Q: How does this 63-residue minibinder sit on its target, an HNH endonuclease from Pseudomonadota?

Target: MGNRTPDISRIRDLLEYNPETGVFMWKPKPAGHKRASGYISIHIDGVEIKAHRLAWFLVHGEWPQDRIDHINGDPSDNRISNLRDATARINAENQRRAKVTNQAKLLGVTWHAKRGKWQAEISTNGKKKYLGLFESAEEAHLAYLDAKRALHQGCTI

Starting binder: MVSPELIALMRRRHINVVRKLGRLPSEAQLAEVREIRRRGRRGEITAAEFVRLYREWLERLAQ

Predicted structure:
Amino acid sequence: MGNRTPDISRIRDLLEYNPETGVFMWKPKPAGHKRASGYISIHIDGVEIKAHRLAWFLVHGEWPQDRIDHINGDPSDNRISNLRDATARINAENQRRAKVTNQAKLLGVTWHAKRGKWQAEISTNGKKKYLGLFESAEEAHLAYLDAKRALHQGCTI
Amino acid sequence: MVSPELIALMRRRHINVVRKLGRLPSEAQLAEVREIRRRGRRGEITAAEFVRLYREWLERLAQ
């Protein structure tokens, strides 16, 4: 009955040994398994979790509500900058599809020169309602769209 | 009620801050921003308040 021992190279790859204490420690290794689809799966306590969804959870503190896309199309590239949710993808597609310069097509948004910020306003029944100051034109415009949606829904009563 | 689109915009800023810091927010920090997003989704704060609170949270995170 013969047993084979691992190569010393393999042992050194897997373990650290402290000769003063006699303690062995497993060396850290990458987690996860690449599936046939190209996605990375991580098993934790018997639960399989897709790595891109776990990365999202660790960064934002909540699980994604919808699918998470890989921006560059590589399902094994789970850098947080390469991940986006469905809403962010739709926002980017809508901006590309619209024939719009950043400033010329942002209804309800003006530059507030004295405060150095972007102002959002919405007109209702001939009167303007101030919505706030924002660090970017896109933030101000989205606030305008939120207010516009809310007024449209309220006016239907 | 803060739209999913505005939340997604602030999440892109959030990603950029975390990437530059090279570290994850703590569980306590994540609980704070999760509450900000929850209040926004439920209409408990305005869009302007949501953006301000989230921006201030990101600034504290970056310190």

A: Binder helix 1 makes most of the contacts, laying Leu6 and Leu9 against target Leu142, and His14 and Ile15 against the patch around target Trp56, Val59 and His60. Helix 2 brings arginines to target Gly61 and Glu62, while helix 3 rests on target Phe134. Nothing here has been measured: every structure and binding effect is a computed prediction.

Q: Would you expect the binder swap Arg11Lys to destabilise the complex?

A: No, the complex is likely stabilised. In helix 1, Arg11 touches target Trp56 and His60 and forms salt bridges with Glu62 and Asp85. Lysine keeps only His60 and Glu62, while binder Arg34 settles against target Gly61. These contacts do not readily explain the gain. This becomes the current lead, on which each round builds until another replaces it.

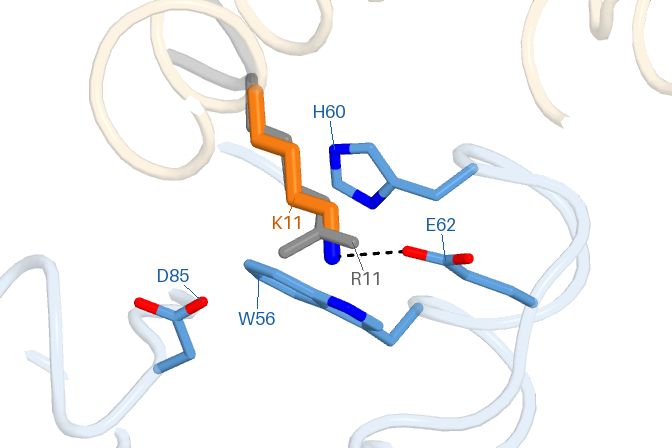
Arg11Lys, old side chain gray and new orange, with target Trp56, His60, Glu62 and Asp85 in blue. In every panel, a dashed line is a polar contact in that particular model; the discussion ignores those that don't recur across predictions.

Q: Does Glu5Ala with Arg13Lys reduce binding?

A: No, predicted binding holds, and the lead stays as it is. In helix 1, Ala5 gives up the salt bridge to target Arg149 but retains a backbone hydrogen bond to Asn91. Lys13 loses a hydrogen bond to target Ser136 yet still pairs with Glu139, so its charge may suffice.

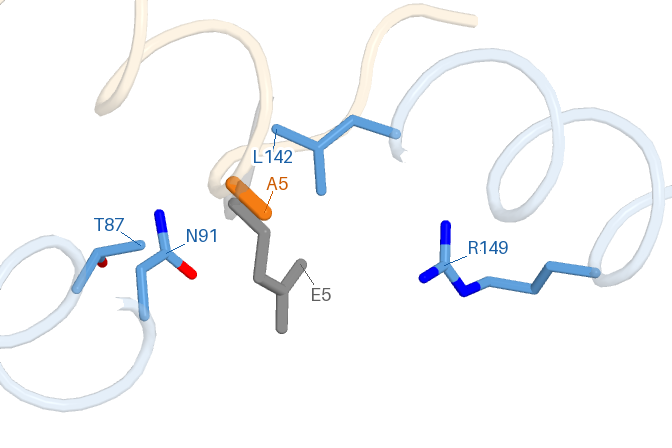
Glu5Ala with target Thr87, Asn91, Leu142 and Arg149.

Q: In brief, what is the expected effect of Leu9Thr with Ile15Met?

A: They are expected to diminish binding. Met15 keeps isoleucine's contacts with target Trp56, His60 and Ile80, but the smaller, polar Thr9 leaves target Glu139 and only grazes Glu138 and Leu142. Hydrogen bonds elsewhere along helix 1 also disappear. Neither swap can be blamed alone.

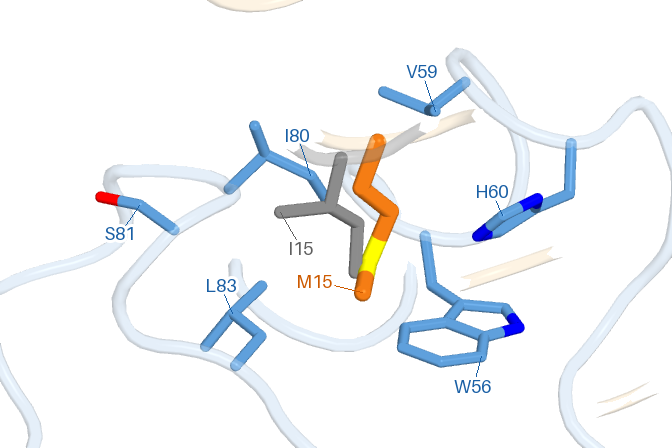
Ile15Met with target Trp56, His60 and Ile80.

Q: Is Glu5Leu with His14Phe expected to enhance or reduce affinity?

A: It is expected to reduce it sharply. Glu5 engages target Asn91 and Arg149, while His14 lies against target Val59 and His60 and hydrogen-bonds to the Val59 backbone. Neither new side chain can make polar bonds, but the variant cannot be placed reliably, so the cause is uncertain.

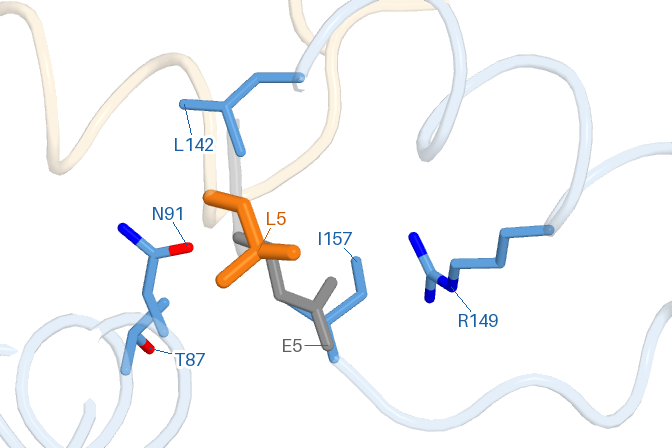
Glu5Leu with target Asn91, Leu142 and Arg149.

Q: Does Pro4Tyr with Arg19Met impair binding?

A: No, it improves predicted binding, and both swaps join the current lead. The old helix 1 residues hardly reach the target. Tyr4 now lies against target Gln65, Asp85 and Thr87, hydrogen-bonding to Asp85, and Met19 rests on target Ile80 and Ser81. Either added patch could account for the gain.

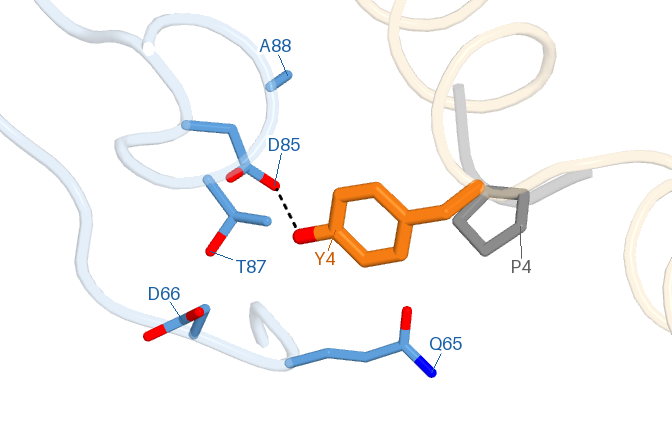
Pro4Tyr with target Gln65, Asp85 and Thr87.

Q: How would you characterise the effect of Pro25Asp with Arg41Gln?

A: Unfavourable: modelled binding suffers. Binder loop position 25 only brushes target Val59 either way. In helix 2, neutral Gln41 loses arginine's salt bridge to target Glu62, and binder His14 also lets go of target Val59. Losing positive charge near that glutamate plausibly contributes.

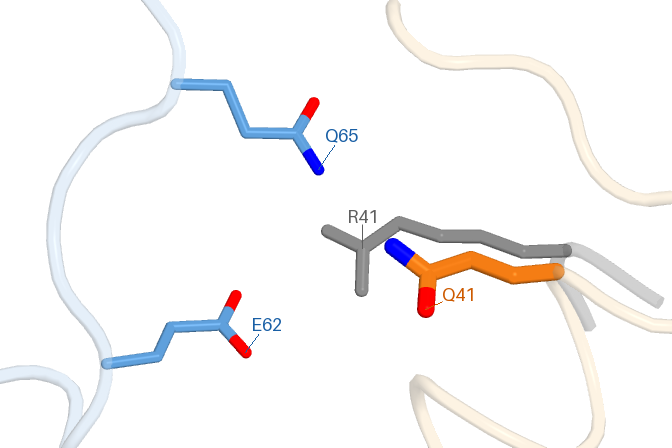
Arg41Gln with target Glu62 and Gln65.

Q: Would you expect Met1Glu with Ile15Arg to destabilise the complex?

A: Yes, it is likely destabilised. Binder position 1 has little contact before or after. Arg15 keeps target Ile80 and gains a hydrogen bond to the Leu83 backbone, but abandons Trp56 and His60. A charged group probably suits this largely hydrophobic patch less well than isoleucine.

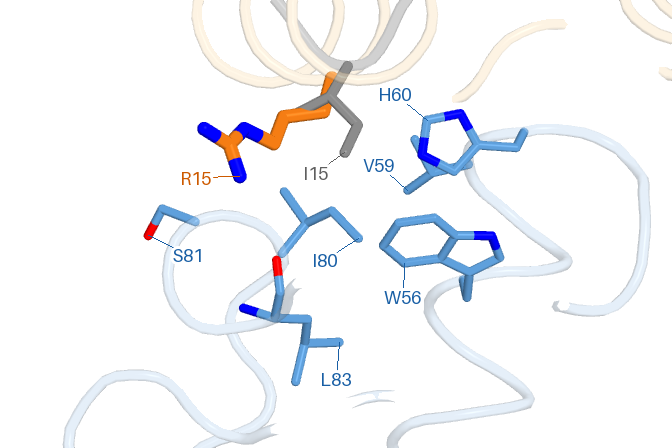
Ile15Arg with target Trp56, His60, Ile80 and Leu83.

Q: Does Ser3Ala with Arg37His reduce binding?

A: Yes, predicted binding falls steeply. In the opening loop, Ala3 touches target Asp146 without serine's hydrogen bonds. In helix 2, Arg37 bonds to the target His60 backbone and pairs with Glu62, whereas the shorter, mostly neutral histidine scarcely reaches Glu62. Binder Lys11 loses its salt bridge too.

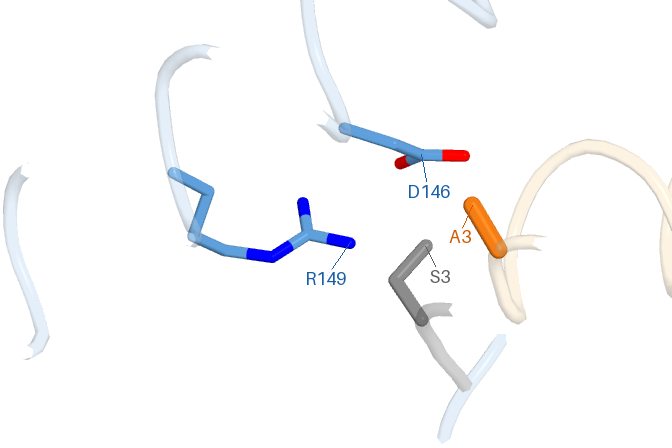
Ser3Ala with target Asp146 and Arg149.

Q: What is the expected effect of Tyr4Met with Pro25Ile?

A: They are expected to diminish binding greatly. Met4 keeps only target Thr87, losing Gln65 and the hydrogen bond to Asp85, which suggests that tyrosine's ring and hydroxyl matter here. Ile25 loses only a faint touch on target Val59, though replacing proline could also alter the loop.

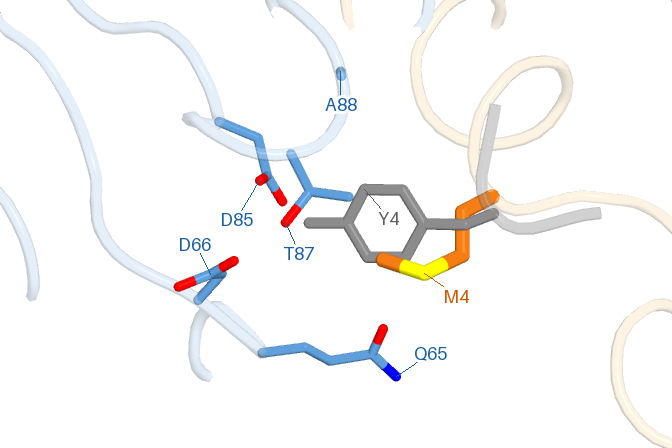
Tyr4Met with target Gln65, Asp85 and Thr87.

Q: Is Arg34Tyr with Arg37Met expected to be affinity-enhancing or affinity-reducing?

A: It is expected to be strongly reducing. Both new helix 2 residues lean on target Glu62, but the arginines' hydrogen bonds to the target backbone at Gly61 and His60 vanish, along with Arg37's salt bridge. Simple packing seems a poor substitute for those polar bonds.

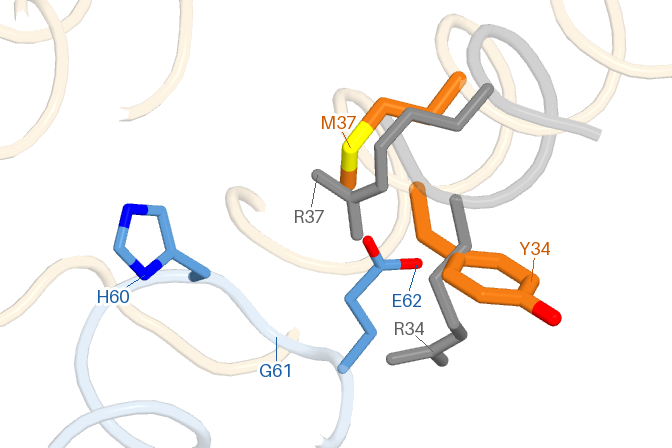
Arg34Tyr and Arg37Met with target His60, Gly61 and Glu62.

Q: Does Met19Arg with Arg37His impair binding?

A: Yes, predicted binding is badly impaired. Arg19 gives up methionine's close fit on target Ile80 and Ser81. His37 touches target Glu62 but makes neither arginine's salt bridge nor its hydrogen bond. Binder Lys11 again loses its pairing with that glutamate, hinting that Arg37 supports the surrounding network.

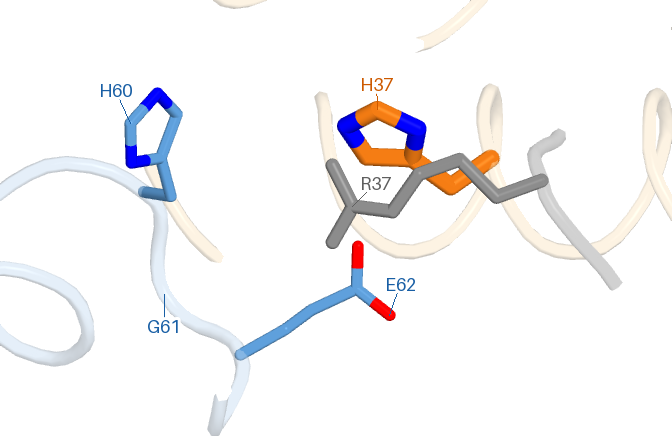
Arg37His with target His60, Gly61 and Glu62.

Q: Characterise the effect of Leu9Ala with Ala48Val.

A: Neutral: computed binding is about the same, so neither swap is kept. Ala9 touches target Glu135 in place of Glu138, Glu139 and Leu142, and Val48 in helix 3 leaves target Phe134. The binder shifts, and its Ser3 loses the bonds to target Asp146. The contacts do not explain why this is tolerated.

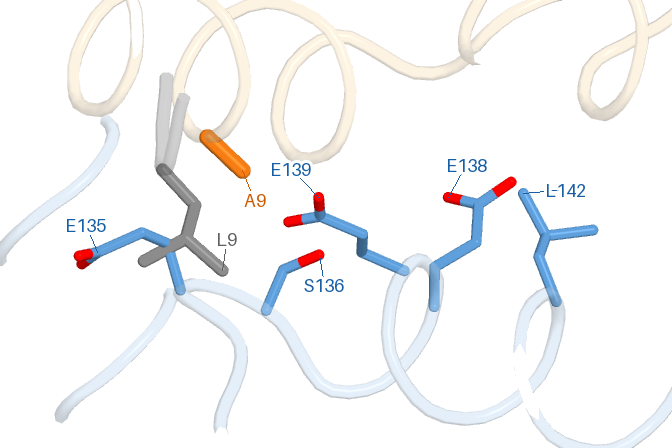
Leu9Ala with target Glu135, Glu138, Glu139 and Leu142.

Q: Would you expect Arg34Gly with Arg37Met to destabilise the complex?

A: Yes, it is likely destabilised. Gly34 has no side chain to reach the target Gly61 backbone, and Met37 merely skims target Glu62, with no salt bridge or bond to His60. Losing the arginines' reach and charge is again a plausible cause.

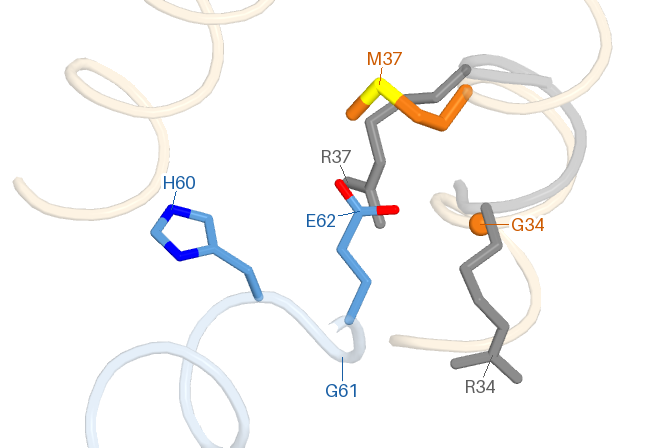
Arg34Gly and Arg37Met with target His60, Gly61 and Glu62.

Q: Does Met1Glu with Ser3Asp reduce binding?

A: Yes, it is predicted to. Met1 grazes target Asp146 and Ser3 hydrogen-bonds to it, but neither replacement holds any lasting contact. The binder moves, and its Leu6 comes off target Leu142. The added negative charges may be repelled by that aspartate.

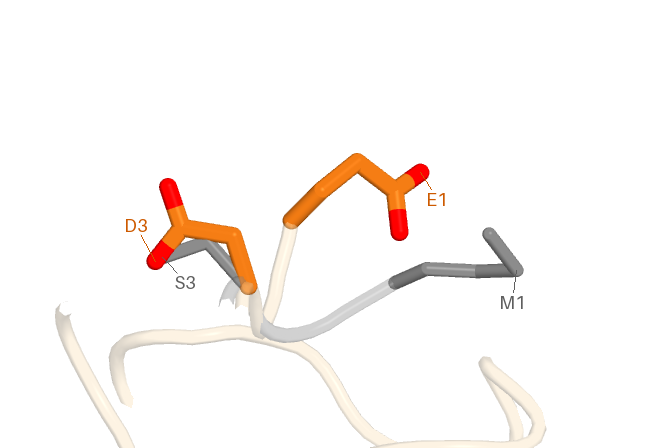
Ser3Asp and Met1Glu, with the old binder overlaid on the new pose and no target residue near enough to draw.

Q: In short, what should Ser3Tyr alone do to binding?

A: It is expected to diminish it. Tyr3 keeps the backbone hydrogen bond to target Asp146 and lies against Asp146 and Ala150, but serine's side-chain bond is gone. Binder Tyr4 also loses its packing against target Asp85. In this setting, the added bulk apparently fails to repay those losses.

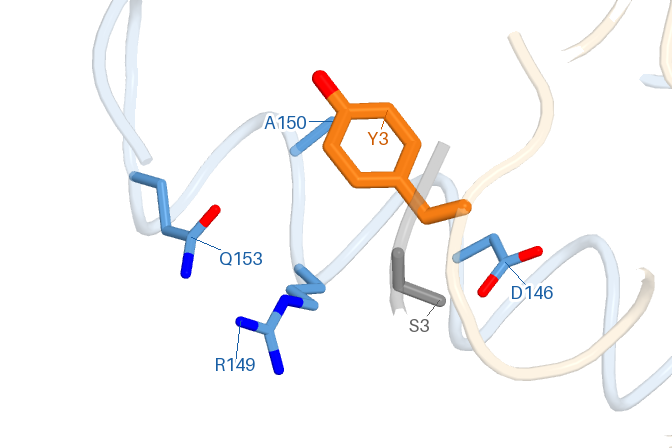
Ser3Tyr with target Asp146, Arg149 and Ala150.

Q: Is Tyr4Thr with Tyr54Asn expected to enhance or reduce affinity?

A: A large reduction is expected. The short Thr4 hardly reaches target Thr87 and loses Gln65 and Asp85. Binder Tyr54, in helix 3, only brushes target His60, and asparagine loses even that. The missing ring at position 4 may matter, though the other swap could disturb the binder's own fold.

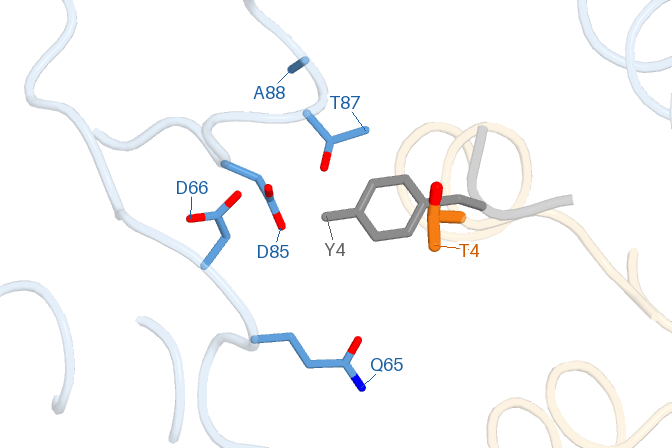
Tyr4Thr with target Gln65, Asp85 and Thr87.

Q: Does Ser3Tyr with Glu5Ala impair binding?

A: No, it improves predicted binding and becomes the current lead. Tyr3 only grazes target Asp146, but the backbones of binder Tyr4 and Ala5 take over the hydrogen bonding to it. Ala5 nestles against target Leu142 and bonds to Asn91 through its backbone, where glutamate used its side chain. Tyr4 trades target Gln65 and Asp85 for Arg149. Since Ser3Tyr alone is unfavourable, Glu5Ala makes the difference here, perhaps because a small, uncharged residue lets the start of the helix approach the aspartate.

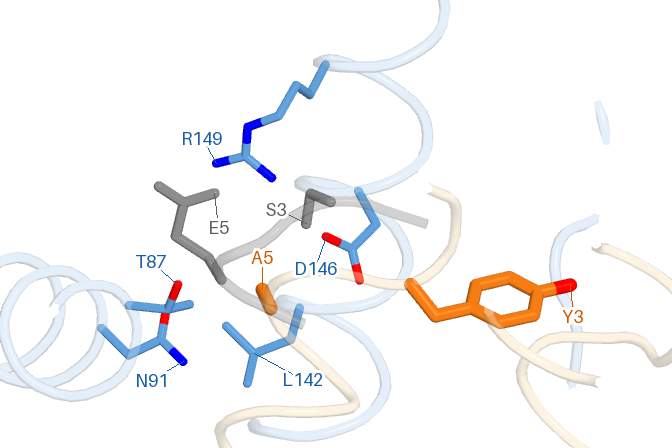
Glu5Ala and Ser3Tyr with target Asn91, Leu142, Asp146 and Arg149.

Q: Which design comes out best overall?

A: The one carrying Ser3Tyr, Pro4Tyr, Glu5Ala, Arg11Lys and Arg19Met. It is predicted to bind far better than the starting design, with a confidently modelled interface.

Final binder: MVYYALIALMKRRHINVVMKLGRLPSEAQLAEVREIRRRGRRGEITAAEFVRLYREWLERLAQ

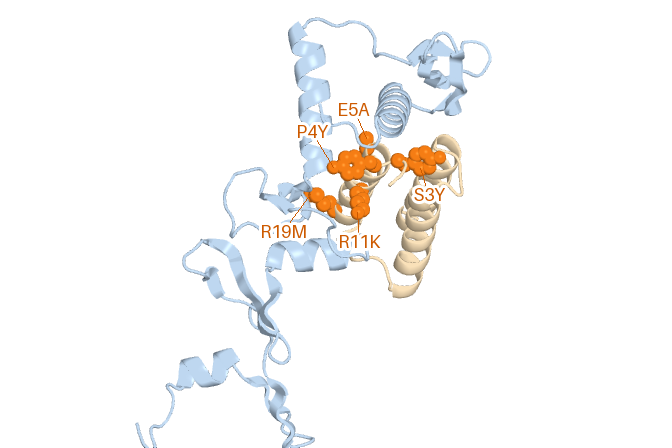
The whole final complex, target pale blue and binder pale orange, with side chains that differ from the start as orange spheres.

Q: So what does this target want from a binder?

A: Most swaps come in pairs, so single-position lessons are inferences. The predictions favour long, positive side chains around target Glu62 and the neighbouring backbone: binder Arg34, Arg37 and Arg41, with lysine preferred to arginine at position 11. On the patch spanning target Trp56, Val59, His60 and Ile80, they favour hydrophobic Ile15 and Met19 alongside hydrogen-bonding His14.

At the start of the binder, they favour Tyr4 and hydrogen bonds to target Asp146, supplied either by Ser3 or, better, by the helix backbone when Tyr3 and Ala5 come together. Binder position 13 accepts lysine or arginine. Position 9 is less clear, since alanine is tolerated in a shifted pose while threonine appears in a losing pair.

The predictions argue against stripping the helix 2 arginines, adding acids at binder positions 1 and 3, putting arginine at 15 or 19, replacing Tyr4 with methionine or threonine, or combining Leu5 with Phe14.